# Reading a Protease Surface: A Minibinder, One Variant at a Time

The residue to watch on this target is an arginine. It sits in a loop, carries a positive charge, and offers a binder something definite to answer. Close by, a short helix presents two acidic residues, then a leucine and a glutamine. The target is a clan AA aspartic protease from bacteria, and the binder is a 70-residue minibinder built from helices.

Target sequence: MGHIFANIELSNPRKPELRPLAVTALADTGALMLCLPEDIALQLDLQTESLREVTVADGRSMTVPYVGPVKASFENRMCFVGTLLMGDEVLLGAVPMQDMDLQLSPGHQRVTVNPNSPNIPHARVKKNINQHSE

Starting binder sequence: SEENRYLRIFLKMMERYEAQGEMTIAELEHAIEFGDKIEKNYGEKLSEEKRKELQAKKEYLERRLKEAEQ

The arginine is the target's R19. The acidic pair is E38 and D39, and beyond them come L42 and Q43. In the starting design, the binder's helix 1 ran along the target's helix, while its helix 2 reached R19, L18 and D45.

Everything here was computed, not measured: the structures are models, and each change in binding reflects how a structure prediction model rated that variant's interface. Each variant was compared with the baseline, the best design so far.

## Y17T/H30N

When Y17T and H30N were introduced into the binder together, binding was predicted to weaken greatly, so the baseline stayed. Y17, on helix 1, had packed on the target's Q43 and bonded to its backbone. H30, on helix 2, had packed on L18 and D45 and hydrogen-bonded to the backbone of L42 and Q43. The model gave no reliable placement for the variant. Both new side chains are smaller, which may have cost contact, but the pair can't be separated here.

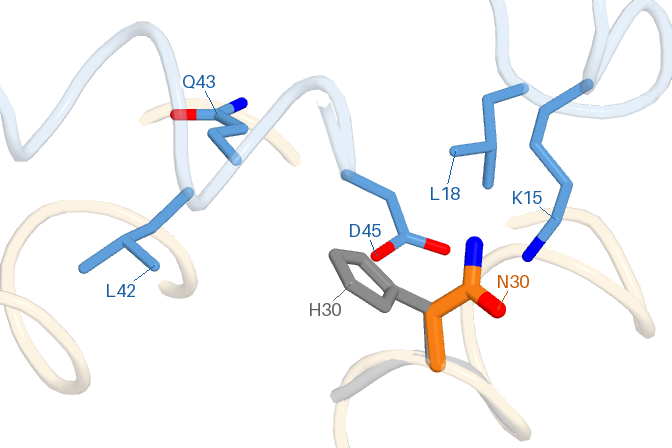
The H30N substitution laid onto the earlier design's pose, with the old side chain in gray, the new one in orange and the target's L18, L42, Q43 and D45 among the residues in blue. Only one of the repeated predictions is pictured each time, with dashes for its possible hydrogen bonds; the text follows the consensus of the predictions, so the two can differ.

## Y17T

Against the target, the Y17T variant was predicted to perform worse than the baseline, which was kept. T17 still hydrogen-bonded to Q43, and its backbone still bonded to R19. What went was the tyrosine's packing on Q43, along with the packing of the binder's T24 on R19. Threonine has no aromatic ring, and that lost surface probably mattered.

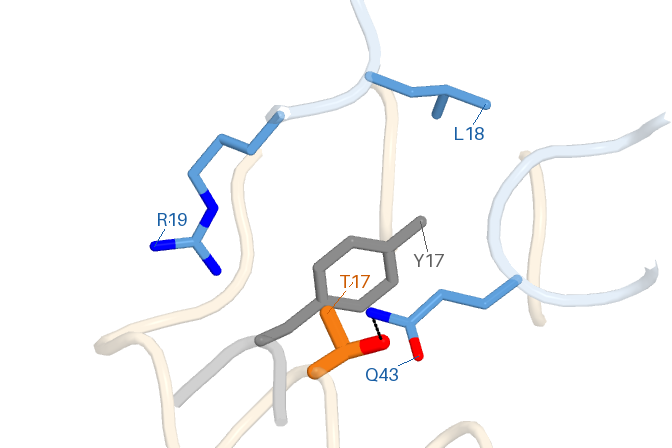
The Y17T substitution beside the target's L18, R19 and Q43.

## R16L/M23V/E27Y

With R16L, M23V and E27Y, this binder was predicted to grip the target far worse, and the baseline stood. R16, on helix 1, had formed a salt bridge with D39, hydrogen-bonded to Q43 and packed on L21, I40 and Q43. E27, on helix 2, had paired with R19. M23, in the loop between them, had made only slight contact with R19. No trustworthy pose came back. Two charged partners were removed at once, a likely cause, though the three substitutions can't be ranked.

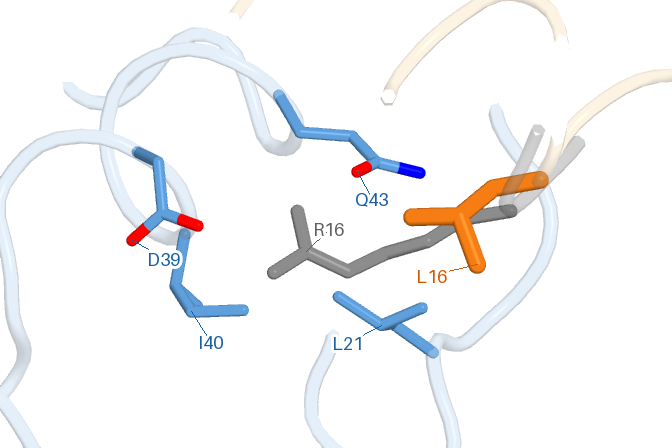
The R16L substitution laid onto the earlier design's pose, near the target's L21, D39, I40 and Q43.

## Y6H/R16Q/A26F

For this binder, the combination of Y6H, R16Q and A26F was predicted to hinder binding severely, and it was not carried forward. Y6, on helix 1, had hydrogen-bonded to E38 and packed on L42; A26, at helix 2, had packed on E17. R16 had its salt bridge with D39. Glutamine is polar but uncharged, so it could not replace that salt bridge. That may have contributed, but the model's uncertain pose leaves the shares unknown.

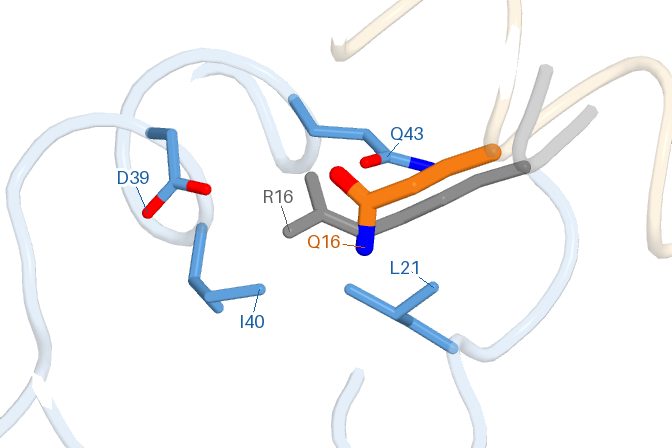
The R16Q substitution near the target's L21, D39, I40 and Q43.

## E27Q/H30K/D36N

When E27Q, H30K and D36N were introduced into the binder, binding was predicted to weaken greatly, leaving the baseline in place. All three sit on helix 2. E27 had held R19 through a salt bridge and a hydrogen bond to its backbone, and H30 had bonded to the backbone of L42 and Q43. D36 had no steady contact with the target. Glutamine lacks the negative charge that R19 had been paired with, a plausible part of the loss. The variant's own contacts could not be read with confidence.

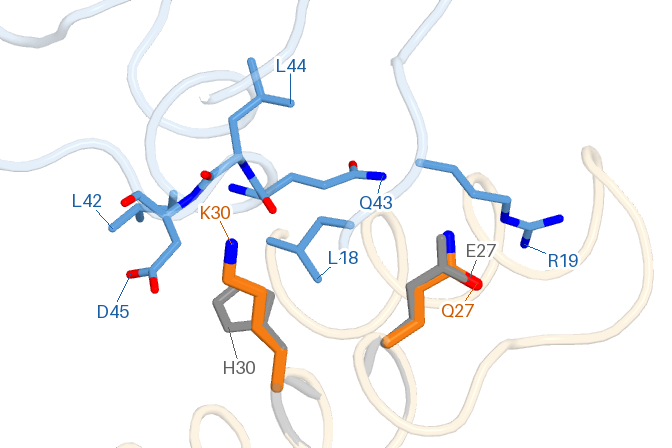
The H30K and E27Q substitutions laid onto the earlier design's pose, near target residues including L18, R19, L42, Q43 and D45.

## G21F/E22R/F34L

Against the target, the variant with G21F, E22R and F34L was predicted to perform far worse than the baseline, which remained. G21 and E22 lie in the loop after helix 1. G21 had made little contact with R19, while E22 had bonded to it through its own backbone. F34, on helix 2, had packed on L42. The swap to arginine put a positive charge near the target's own arginine, and repulsion there is one possible reason. With no dependable pose, it stays a guess.

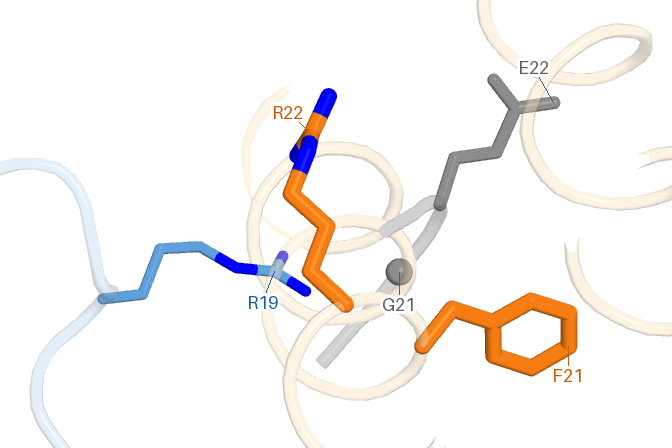
The G21F and E22R substitutions laid onto the earlier design's pose, near the target's R19.

## Y6K

With Y6K, this binder was predicted to grip the target about the same, so the baseline did not change. The tyrosine's hydrogen bond to E38 became a salt bridge with E38, and its packing on L42 disappeared. Lysine's positive charge suits the acidic E38, and that gain may roughly have offset the lost packing.

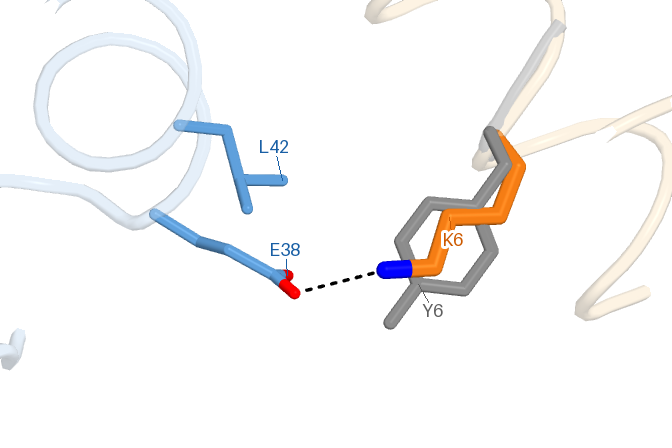
The Y6K substitution beside the target's E38 and L42.

## Y17F

For this binder, Y17F was predicted to be binding-neutral, and the baseline was retained. F17 kept its packing on Q43 and its backbone bond to R19, but lost the side-chain hydrogen bond to the backbone of Q43. Phenylalanine is tyrosine without the hydroxyl, so the ring apparently counted for more than that one bond.

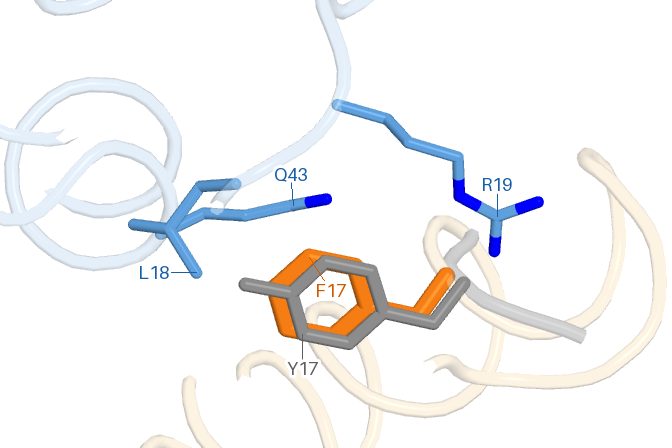
The Y17F substitution beside the target's L18, R19 and Q43.

## H30L

When H30L was introduced into the binder, binding was predicted to weaken, and the baseline held. L30 still packed on L18 and D45, but the hydrogen bonds to the backbone of L42 and Q43 were gone. Elsewhere, Y6 lost its packing on L42 and R16 its hydrogen bond to Q43. Leucine has no polar group in its side chain, so it could not make the histidine's bonds.

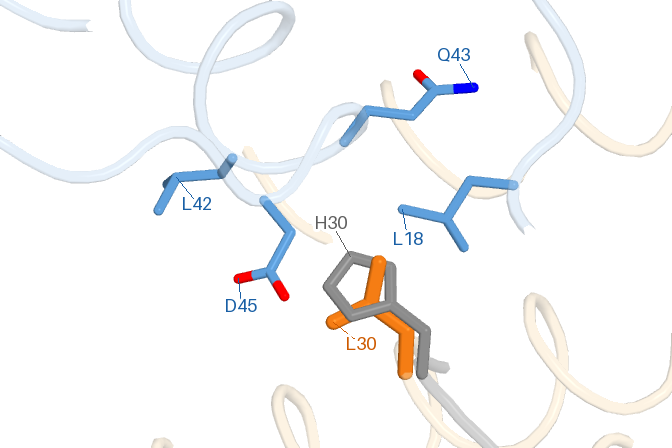
The H30L substitution beside the target's L18, L42, Q43 and D45.

## R5V/R16L

Against the target, the R5V/R16L variant was predicted to perform far worse than the baseline, which stayed as it was. Both residues are on helix 1. R5 had formed a salt bridge with E38, and R16 one with D39. Valine and leucine carry no charge, so neither acid could keep its partner, which probably explains much of the drop. The resulting pose was too uncertain to say more.

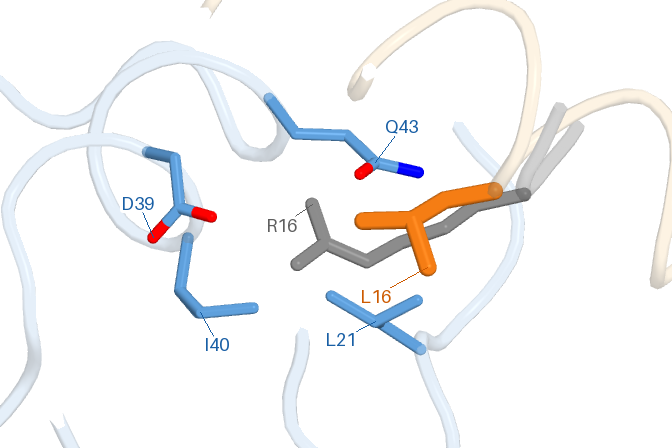
The R16L substitution near the target's L21, D39, I40 and Q43.

## R5F/Y6F/R16F

With R5F, Y6F and R16F, this binder was predicted to grip the target far worse, and the baseline was unchanged. Three neighbors along helix 1 had offered E38 and D39 two salt bridges and a hydrogen bond. Phenylalanine can supply none of these, a likely reason for the loss. The model did not commit to a binding pose, and no single substitution can be blamed.

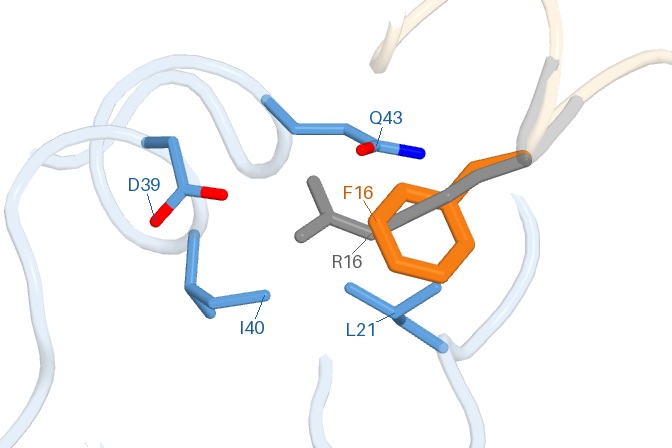
The R16F substitution laid onto the earlier design's pose, near the target's L21, D39, I40 and Q43.

## M13V/Y17T/E44G

For this binder, M13V, Y17T and E44G together were predicted to help binding, and this variant became the new baseline. On helix 1, V13 packed on D39 as well as Q43, where M13 had packed on Q43 alone. T17 kept its backbone bond to R19 and a hydrogen bond to Q43. E44, on helix 2, touched nothing on the target before or after. R16 and Q20 gained hydrogen bonds, to the backbone of D39 and to Q43, while E22 and T24 lost contacts with R19. Since Y17T alone had been predicted to weaken binding, the gain probably depended on its companions, but which one is unresolved.

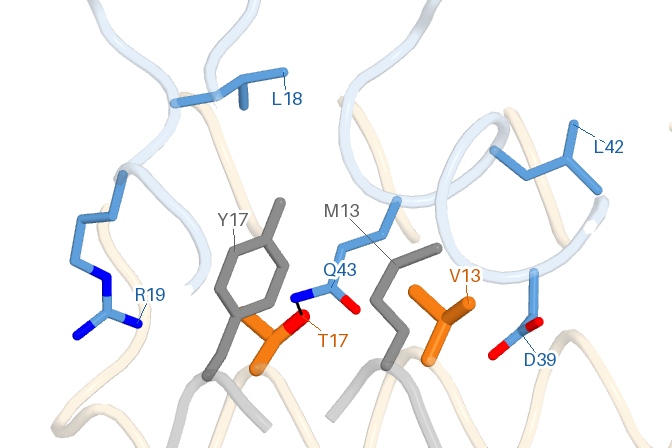
The Y17T and M13V substitutions beside target residues including R19, D39, L42 and Q43.

## F34I

When F34I was introduced into the binder, binding was predicted to improve, and the variant became the baseline. I34, on helix 2, packed on L42 just as F34 had, while Y6 lost its own packing there. Isoleucine is smaller but still nonpolar, which suits a leucine. The contacts alone do not explain why it did better.

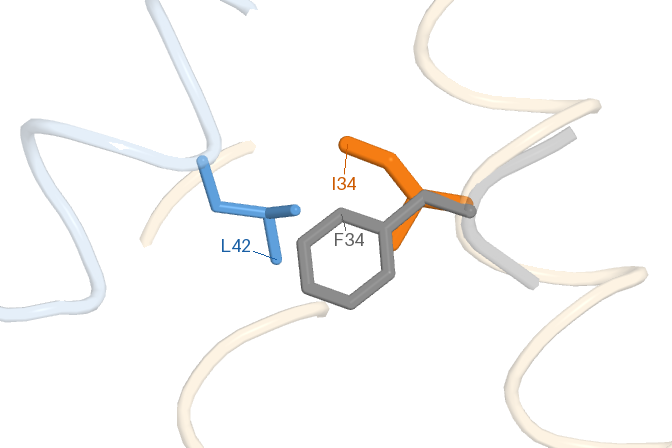
The F34I substitution beside the target's L42.

## E49A/K58R

Against the target, the E49A/K58R variant was predicted to perform on par with the baseline, which was kept. Both positions are on helix 3, and neither had a steady contact with the target before or after. Y6 lost its packing on E38. Substitutions away from the interface would be expected to matter little.

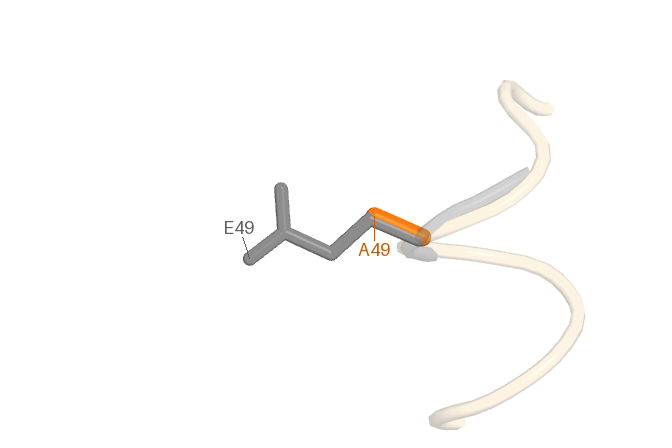
The E49A substitution, with no target residue close enough to be drawn.

## R16H/G21H/H30F

With R16H, G21H and H30F, this binder was predicted to grip the target far worse, so the baseline remained. R16 had held D39 and Q43, G21 had bonded to R19 through its backbone, and H30 had bonded to the backbone of L42 and Q43. Phenylalanine is aromatic like histidine but cannot hydrogen-bond through its side chain, which may be part of the story. No clear pose emerged to divide the loss among the three.

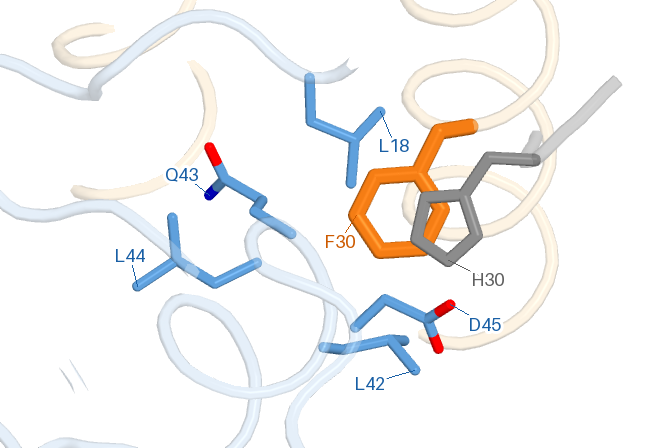
The H30F substitution beside target residues including L18, L42, Q43 and D45.

## Y6K/A31L

For this binder, Y6K and A31L together were predicted to help binding, and the variant became the baseline. K6 formed a salt bridge with E38, replacing the tyrosine's hydrogen bond and packing there. A31, on helix 2, had no steady target contact, and neither did L31. The opposite charges of K6 and E38 fit well, but Y6K had been neutral alone in the earlier background, so the credit can't be assigned.

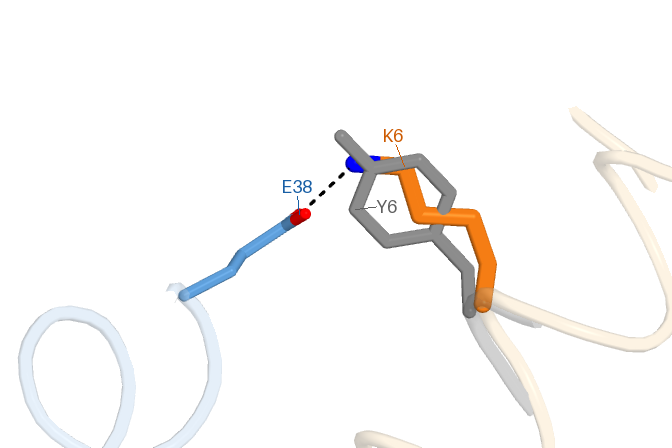
The Y6K substitution beside the target's E38.

## The final design

That last variant was the best of the series, predicted to bind far better than the starting design, with a confidently modelled interface.

Final binder sequence: SEENRKLRIFLKVMERTEAQGEMTIAELEHLIEIGDKIEKNYGGKLSEEKRKELQAKKEYLERRLKEAEQ

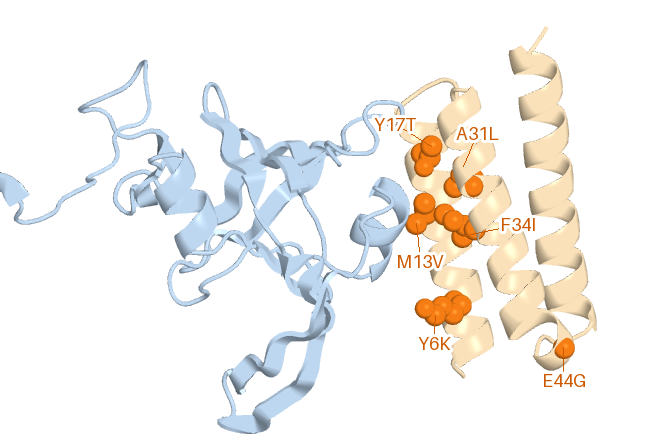
The whole final complex, with the target in pale blue, the binder in pale orange and the side chains that differ from the start as orange spheres.

## What this target wants from a binder

The predictions favor positive charge along helix 1, facing the target's E38 and D39. R5, K6, K12 and R16 all formed salt bridges there in the final model. Every variant that replaced R16 was predicted to do far worse, whether the newcomer was leucine, glutamine, phenylalanine or histidine, though always alongside other substitutions. Keeping that arginine is the cautious choice.

For R19, they favor a negative charge at position 27. Both variants that removed E27 fell sharply, again in company. At position 30, histidine did best: leucine alone was predicted to weaken binding, and asparagine, lysine and phenylalanine all appeared in variants that fared far worse.

L42 calls for a nonpolar neighbor, and isoleucine at position 34 was predicted to beat phenylalanine. Valine at 13 and threonine at 17 belong to the final design, but threonine alone did worse in the starting background, so they are best treated as a set. What to avoid, on this evidence, is trading the charged residues that face E38, D39 and R19 for uncharged ones.